Tuning a minibinder against dynein light chain

The surface covered by this 80-residue binder lay on an opisthokont dynein light chain, along the edge of a beta sheet and the helix beside it. It offered backbone groups for strand pairing, aromatic and aliphatic side chains for packing, and several charges on the helix.

Target sequence: MNEEMRTEAVDLVVTAIERHQGNYEAAAKIVKETMDKKAGTTWHVVIGEGFGYEITHEVKNLLFMYFGGNLGVLVYKQA

Starting binder: SANSVAFRLPVKKGMSWKDIARRIRDIFKEAAKHPGKLVSITFSLDEGVDINRVRKIAMKYLKKYGFKGRRVVIEQPTDN

Computed backbone of the complex, before any changes:
Amino acid sequence: MNEEMRTEAVDLVVTAIERHQGNYEAAAKIVKETMDKKAGTTWHVVIGEGFGYEITHEVKNLLFMYFGGNLGVLVYKQA
Amino acid sequence: SANSVAFRLPVKKGMSWKDIARRIRDIFKEAAKHPGKLVSITFSLDEGVDINRVRKIAMKYLKKYGFKGRRVVIEQPTDN
């Protein structure tokens, strides 16, 4: 993910999580919907603690981050 | 000075774990001077560096400086 897009995606994730206060499904839905509008379809979002992942993604369209220490967030594009 | 502060930490294969821990500590010590801001930390790891050990050390200092459950983001490097 290029630096500008990554910065925007991180800000979006943080805003969504804080807005929904523990409703991670609602936060994931908003992140996915916003990314689909901003960067084309199709984005996928996973939010939770203690998960691993193995996925196929479009080149440079992957973000994996932790928020608040323990909360994992996976954001990726795959048609 | 936006609502965020950003730190990058390159972790090279030849670095000692004592030096890595010191640099991580220094990041959180500096971040503590910016209360209320989003703290963004990006680790750039050489191949073969144990990312789980880096994350464990980061979690230690995150807790020590009072950032647990606060606006802190730790971004792991992506290959693309």
């Amino acid at each position: 993910m290029n630096e500008e897009m990554r910065t925007e995606a991180v800000d979006l994730v943080v805003t969504a999580i804080e807005r929904h206060q523990g409703n991670y499904e609602a936060a994931a839905k908003i992140v996915k919907e916003t990314m689909d509008k901003k960067a084309g379809t199709t984005w996928h979002v996973v939010i939770g603690e203690g998960f691993g992942y193995e996925i196929t993604h479009e080149v440079k369209n992957l973000l994996f981050m932790y928020f608040g220490g323990n909360l994992g967030v996976l954001v990726y594009k795959q048609a | 000075s936006a609502n965020s502060v950003a730190f990058r930490l390159p972790v090279k294969k030849g670095m000692s774990w004592k030096d890595i821990a010191r640099r991580i500590r220094d990041i959180f010590k500096e971040a503590a001077k910016h209360p209320g801001k989003l703290v963004s930390i990006t680790f750039s790891l050489d191949e073969g560096v144990d990312i789980n050990r880096v994350r464990k050390i980061a979690m230690k200092y995150l807790k020590k400086y009072g950032f647990k459950g606060r606006r802190v983001v730790i971004e792991q490097p992506t290959d693309n």

Initially, the binder's third strand paired with that edge: Val72, Ile74 and Gln76 made backbone hydrogen bonds to target Gly68, Tyr66 and Phe64, respectively. Below, residues belong to the binder unless marked as the target's, and "the reference" means the best design so far. All structures and mutation effects were inferred from computed models of the interface, not measured.

Round 1. Tyrosines went in place of Met59, which rested against target Gly69 from the second helix, and Arg70, which grazed target Phe67 and Gly68 from the third strand. The pair weakened predicted binding. The variant could not be placed reliably on the target, so no contacts explained the loss, and neither mutation could be singled out.

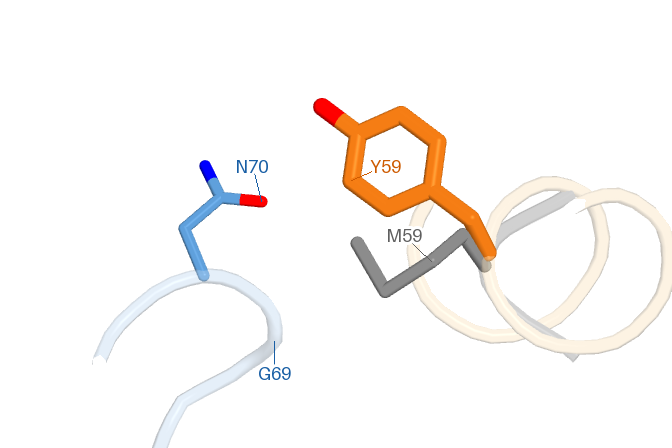
Tyrosine (orange) in place of Met59 (gray) near target Gly69 and Asn70 (blue), with the variant laid onto the earlier pose. Only one of the repeated predictions is pictured each time, with dashes for its possible hydrogen bonds; the text goes by what most predictions agree on, which may be fewer bonds.

Round 2. Threonine went in place of Met59, the neighbor of target Gly69, and phenylalanine in place of Val72, whose backbone bonded to target Gly68. Carrying both, the binder was predicted to interact more weakly than the reference. Again no dependable pose emerged. Losing Met59 was common to both rounds, but the accompanying mutations could equally have been responsible.

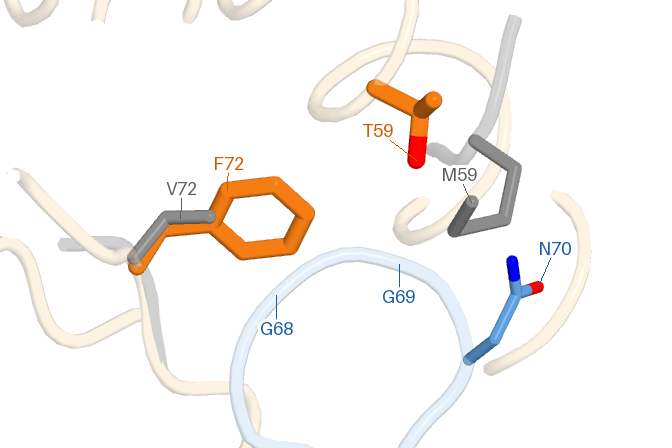
Phenylalanine in place of Val72 and threonine in place of Met59, with target Gly68, Gly69 and Asn70.

Round 3. Phenylalanine went in place of Tyr61, a second-helix residue without lasting target contact, and tyrosine in place of Glu75, which formed a salt bridge from the third strand to target Arg6. The change helped predicted binding, and both mutations were kept. In a shifted pose, Tyr75 packed against target Tyr66 and made a backbone bond to target Phe64. Arg71 now paired with target Gly68, Val72 met target Val10, and Arg70 formed a salt bridge with target Glu18. The strand had apparently slid by one residue, a change of register that swaps which side chains face the target helix. Tyrosine plausibly suited the aromatic side, though it was not tested alone.

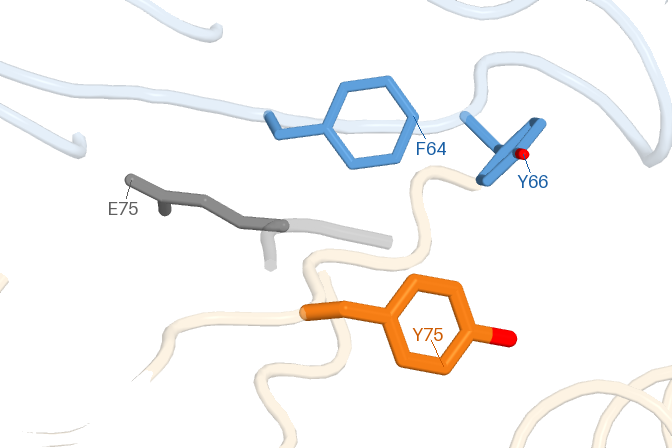
Tyrosine in place of Glu75 beside target Phe64 and Tyr66, with the old binder laid onto the new pose.

Round 4. Alanine went in place of Lys63, on the second helix with no regular target partner, and methionine in place of Arg70, the partner of target Glu18. This variant was a weaker predicted binder than the reference. Neither new residue held a contact, the pose moved, and the Arg71 backbone bond and Val72 packing disappeared. Methionine is long but uncharged, so the missing salt bridge was the likelier cause.

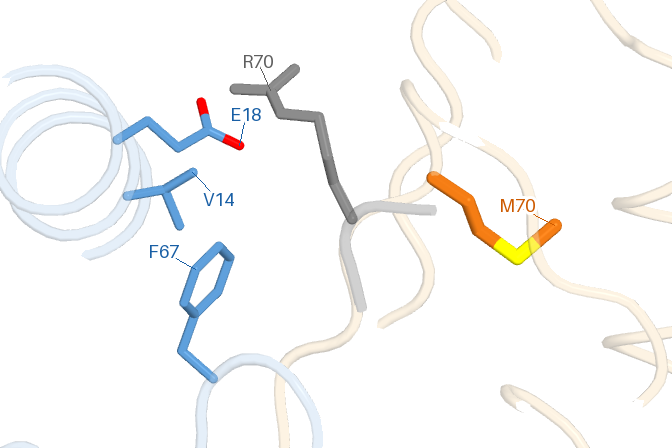
Methionine in place of Arg70, with target Val14, Glu18 and Phe67.

Round 5. Arginine went in place of Leu38, which leaned on target Val14 from the second strand, and methionine in place of Gln76, which hydrogen-bonded to target Arg6. The modeled complex suggested looser binding than the reference. Met76 only brushed target Phe64 and Met65. As the pose shifted, Arg38 gained a salt bridge to target Glu18 and Arg70 lost its own. Competition for that carboxylate may have hurt, as may the loss of glutamine's polar amide.

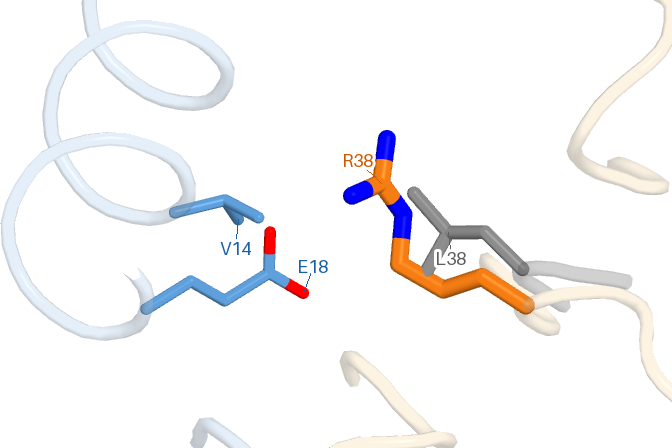
Arginine in place of Leu38 near target Val14 and Glu18, with the old binder laid onto the new pose.

Round 6. Alanine went in place of Ile74, which lay against target Arg6 and Leu63. In a word, the prediction was worse. Ala74 scarcely reached target Leu63, Phe64 and Met65, suggesting that a methyl group was too small to fill the space between the target's helix and strand.

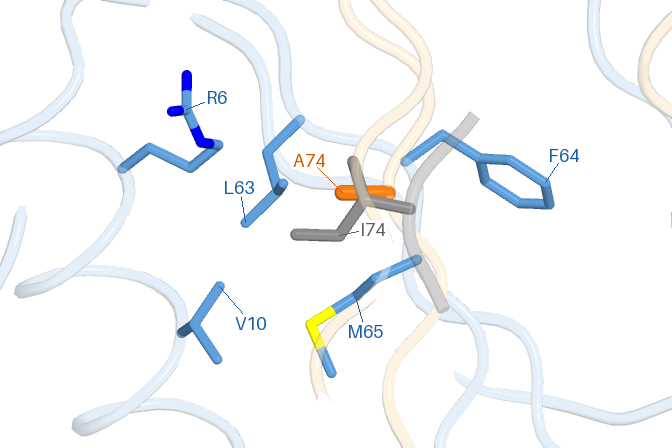
Alanine in place of Ile74, with target Arg6, Val10, Leu63, Phe64 and Met65.

Round 7. Valine went in place of Thr78, in the tail after the third strand, where it had no persistent target contact. This improved predicted binding and was carried forward. Val78 only grazed target Lys60. Trading a hydroxyl for a methyl kept the shape while reducing polarity, but the contacts did not explain the gain.

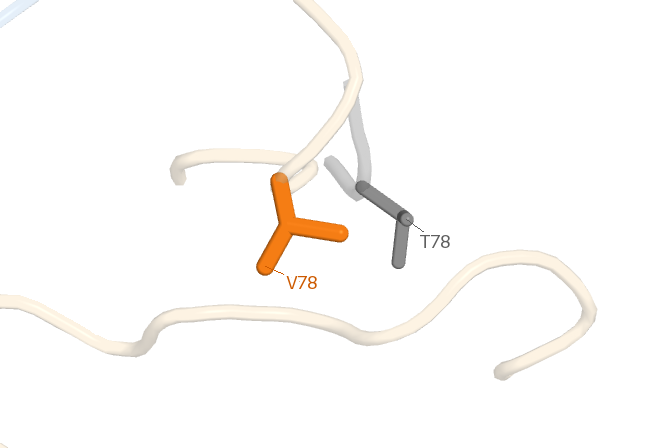
Valine in place of Thr78, with no target residue near enough to draw.

Round 8. Phenylalanine went in place of Ile74, then nestled among target Arg6, Leu63 and Met65. With it, the modeled interaction was far weaker than that of the reference. The pose shifted: Phe74 packed against target Tyr66 and took over Val73's backbone bond to it, while Arg71 lost target Gly68. This resembled the starting register, so the ring probably did not fit where isoleucine had sat.

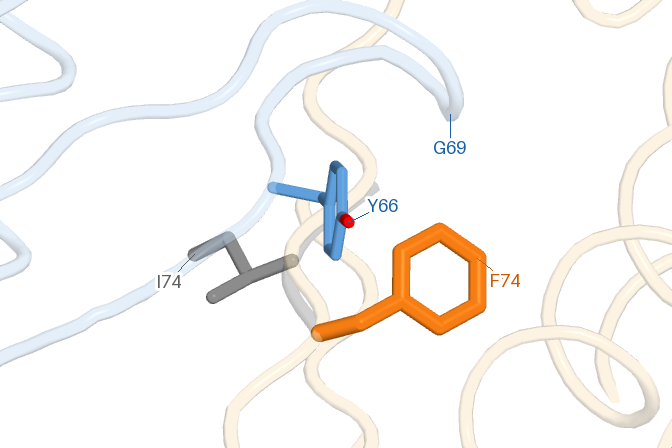
Phenylalanine in place of Ile74 near target Tyr66 and Gly69, with the old binder laid onto the new pose.

Round 9. Lysine went in place of Leu38, which contacted target Val14, and asparagine in place of Lys68, a loop residue just reaching target Gly68. The change hurt predicted binding. Neither newcomer stayed in touch with the target, and the repositioned binder lost the Arg70 salt bridge and Arg71 backbone bond. Replacing a hydrophobic contact with a charge may have contributed.

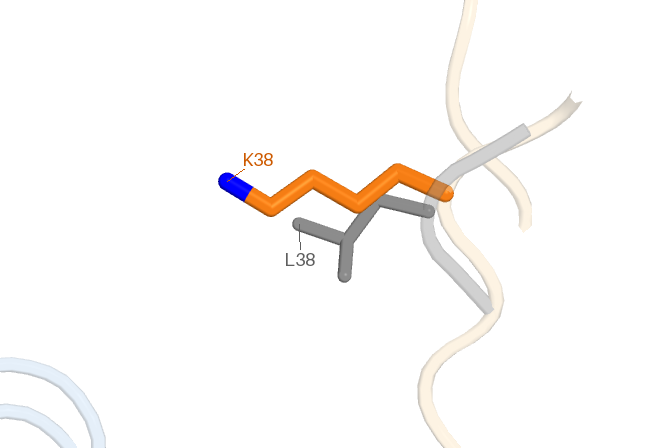
Lysine in place of Leu38, with the old binder laid onto the new pose and no target residue near enough to draw.

Round 10. On the second helix, phenylalanine went in place of Ile51, which had no stable target contact, and histidine in place of Arg55, which lay against target Phe64. This variant was a stronger predicted binder and became the reference. Phe51 packed against target Phe64 and Tyr66, and His55 against the same tyrosine, while Ile74 gained target Val10. The new rings probably covered the target's aromatic patch more fully.

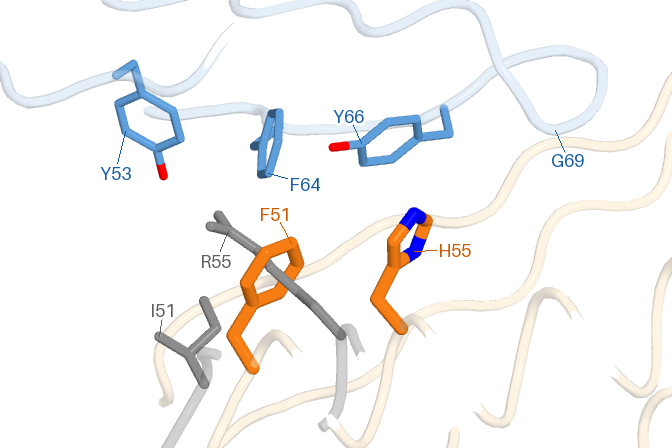
Histidine in place of Arg55 and phenylalanine in place of Ile51, with target Tyr53, Phe64, Tyr66 and Gly69.

Round 11. Arginine went back in place of His55, which sat against target Tyr66. The model suggested much looser binding than the reference. Arg55 still met that tyrosine, but Phe51 lost target Phe64, Val72 lost target Val10, and Ile74 lost target Leu63. Histidine therefore mattered when Phe51 was present, perhaps because its compact ring let the surrounding residues settle where a long, charged chain did not.

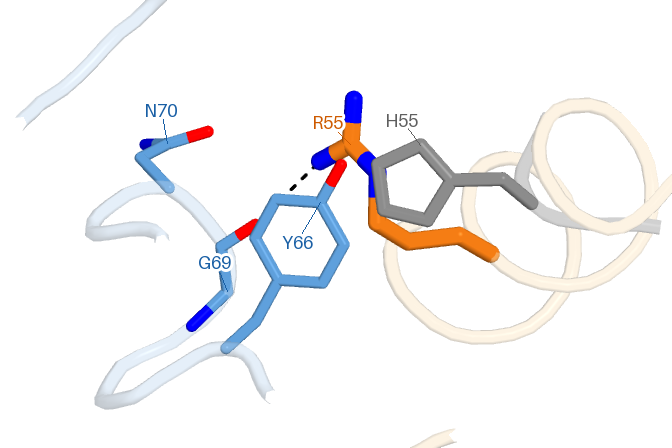
Arginine in place of His55, with target Tyr66, Gly69 and Asn70.

Round 12. Phenylalanine in place of Ile74 was tried on the updated reference, where isoleucine touched target Arg6, Val10 and Leu63. The computed verdict was worse. Phe74 again bonded to and packed against target Tyr66 in a shifted pose, and the Arg70 salt bridge and Arg71 backbone bond were lost. The rings on the second helix apparently could not prevent the slip.

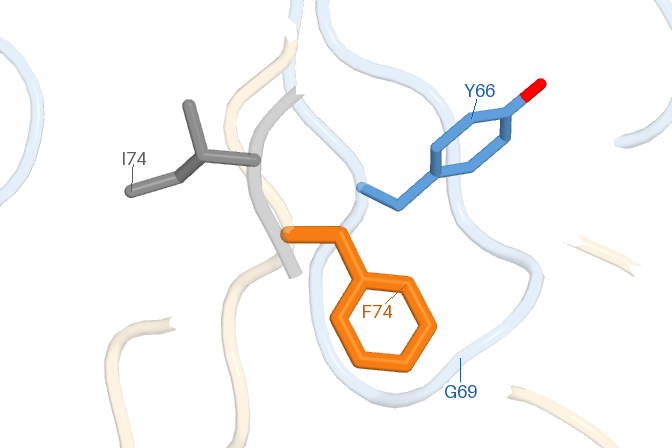
Phenylalanine in place of Ile74 beside target Tyr66 and Gly69, with the old binder overlaid on the new pose.

Round 13. Leucine went in place of Asp79, a tail residue lightly touching target Val59 and Lys60. This greatly weakened predicted binding. Leu79 found no lasting partner, and Asn80 lost its hydrogen bonds to target Met1 and its packing against target Lys60. Aspartate's negative charge near that lysine may have positioned the tail, although no salt bridge was seen.

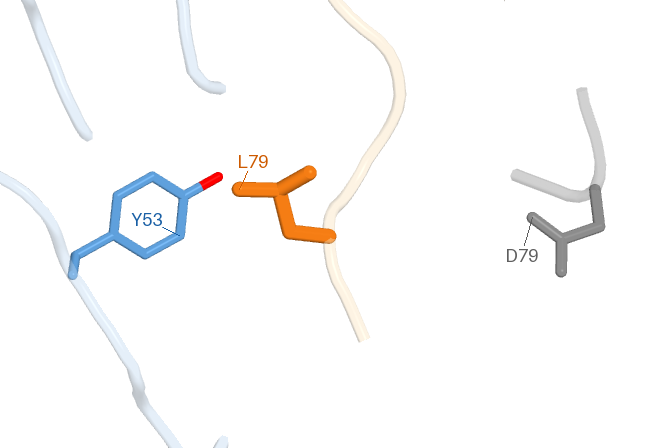
Leucine in place of Asp79 near target Tyr53, with the old binder laid onto the new pose.

Round 14. Lysine went in place of Leu38, now only skimming target Asp11 and Val14, and phenylalanine in place of Ile74, seated against target Arg6, Val10 and Leu63. Carrying both, the binder formed a far weaker predicted interaction than the reference. Lys38 hardly reached target Glu18, Phe74 paired with target Tyr66, and Tyr75 lost its backbone bond and aromatic packing. Disturbed strand pairing was again the likely problem, with lysine's share uncertain.

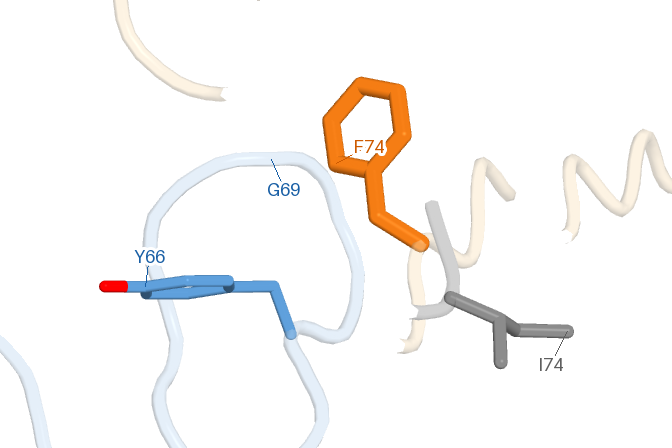
Phenylalanine in place of Ile74, shown with target Tyr66 and Gly69 and the old binder laid onto the new pose.

Round 15. Isoleucine went in place of Val11, a first-strand residue without consistent target contact, and phenylalanine in place of Ile74, the neighbor of target Arg6, Val10 and Leu63. This variant was expected to bind more weakly than the reference. Ile11 remained unengaged, while Phe74 moved onto target Tyr66 and Gly69. The losses at Arg70 and Arg71 repeated those of round 12, pointing to phenylalanine.

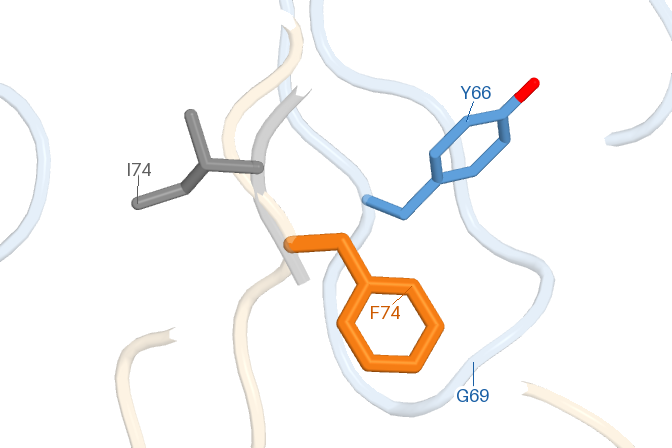
Phenylalanine in place of Ile74 by target Tyr66 and Gly69, with the old binder superposed on the new pose.

Round 16. Isoleucine went in place of Leu38, which brushed target Asp11 and Val14. The modeled complex suggested looser binding than the reference. Ile38 actually packed more fully against both residues, so the contacts left the result unexplained.

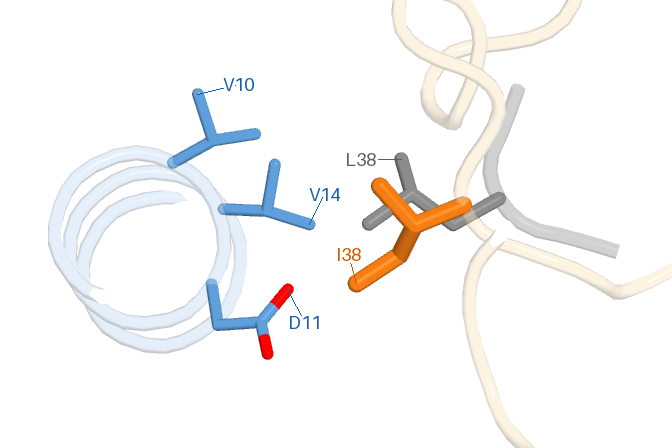
Isoleucine in place of Leu38, with target Val10, Asp11 and Val14.

The best design overall came from round 10. It carried Phe51, His55, Phe61, Tyr75 and Val78, and its confidently modeled interface was predicted to be far better than the starting one.

Final binder: SANSVAFRLPVKKGMSWKDIARRIRDIFKEAAKHPGKLVSITFSLDEGVDFNRVHKIAMKFLKKYGFKGRRVVIYQPVDN

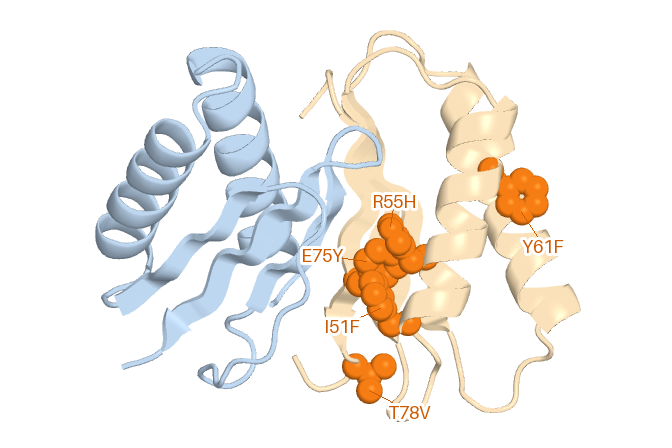
The final complex, with the target pale blue, the binder pale orange and side chains that differ from the start as orange spheres.

The predictions favored a binder that extended the target's sheet in one particular register, with the backbones of Arg71, Val73 and Tyr75 paired to target Gly68, Tyr66 and Phe64. Toward the target helix, they favored medium-sized aliphatic side chains, Val72 and especially Ile74, flanked by positively charged Arg70 for target Glu18 and polar Gln76 for target Arg6. On the other face, they favored rings over target Phe64 and Tyr66, supplied by Phe51, His55 and Tyr75. In the tail, valine was preferred at 78 and aspartate at 79, with Asn80 hydrogen-bonding to the target's backbone.

The clearest things to avoid in these models were a tiny or aromatic side chain at 74, arginine at 55 alongside Phe51, and leucine at 79. Replacing Leu38, Met59, Arg70 or Gln76 never helped either, although of these only Leu38 was also changed on its own.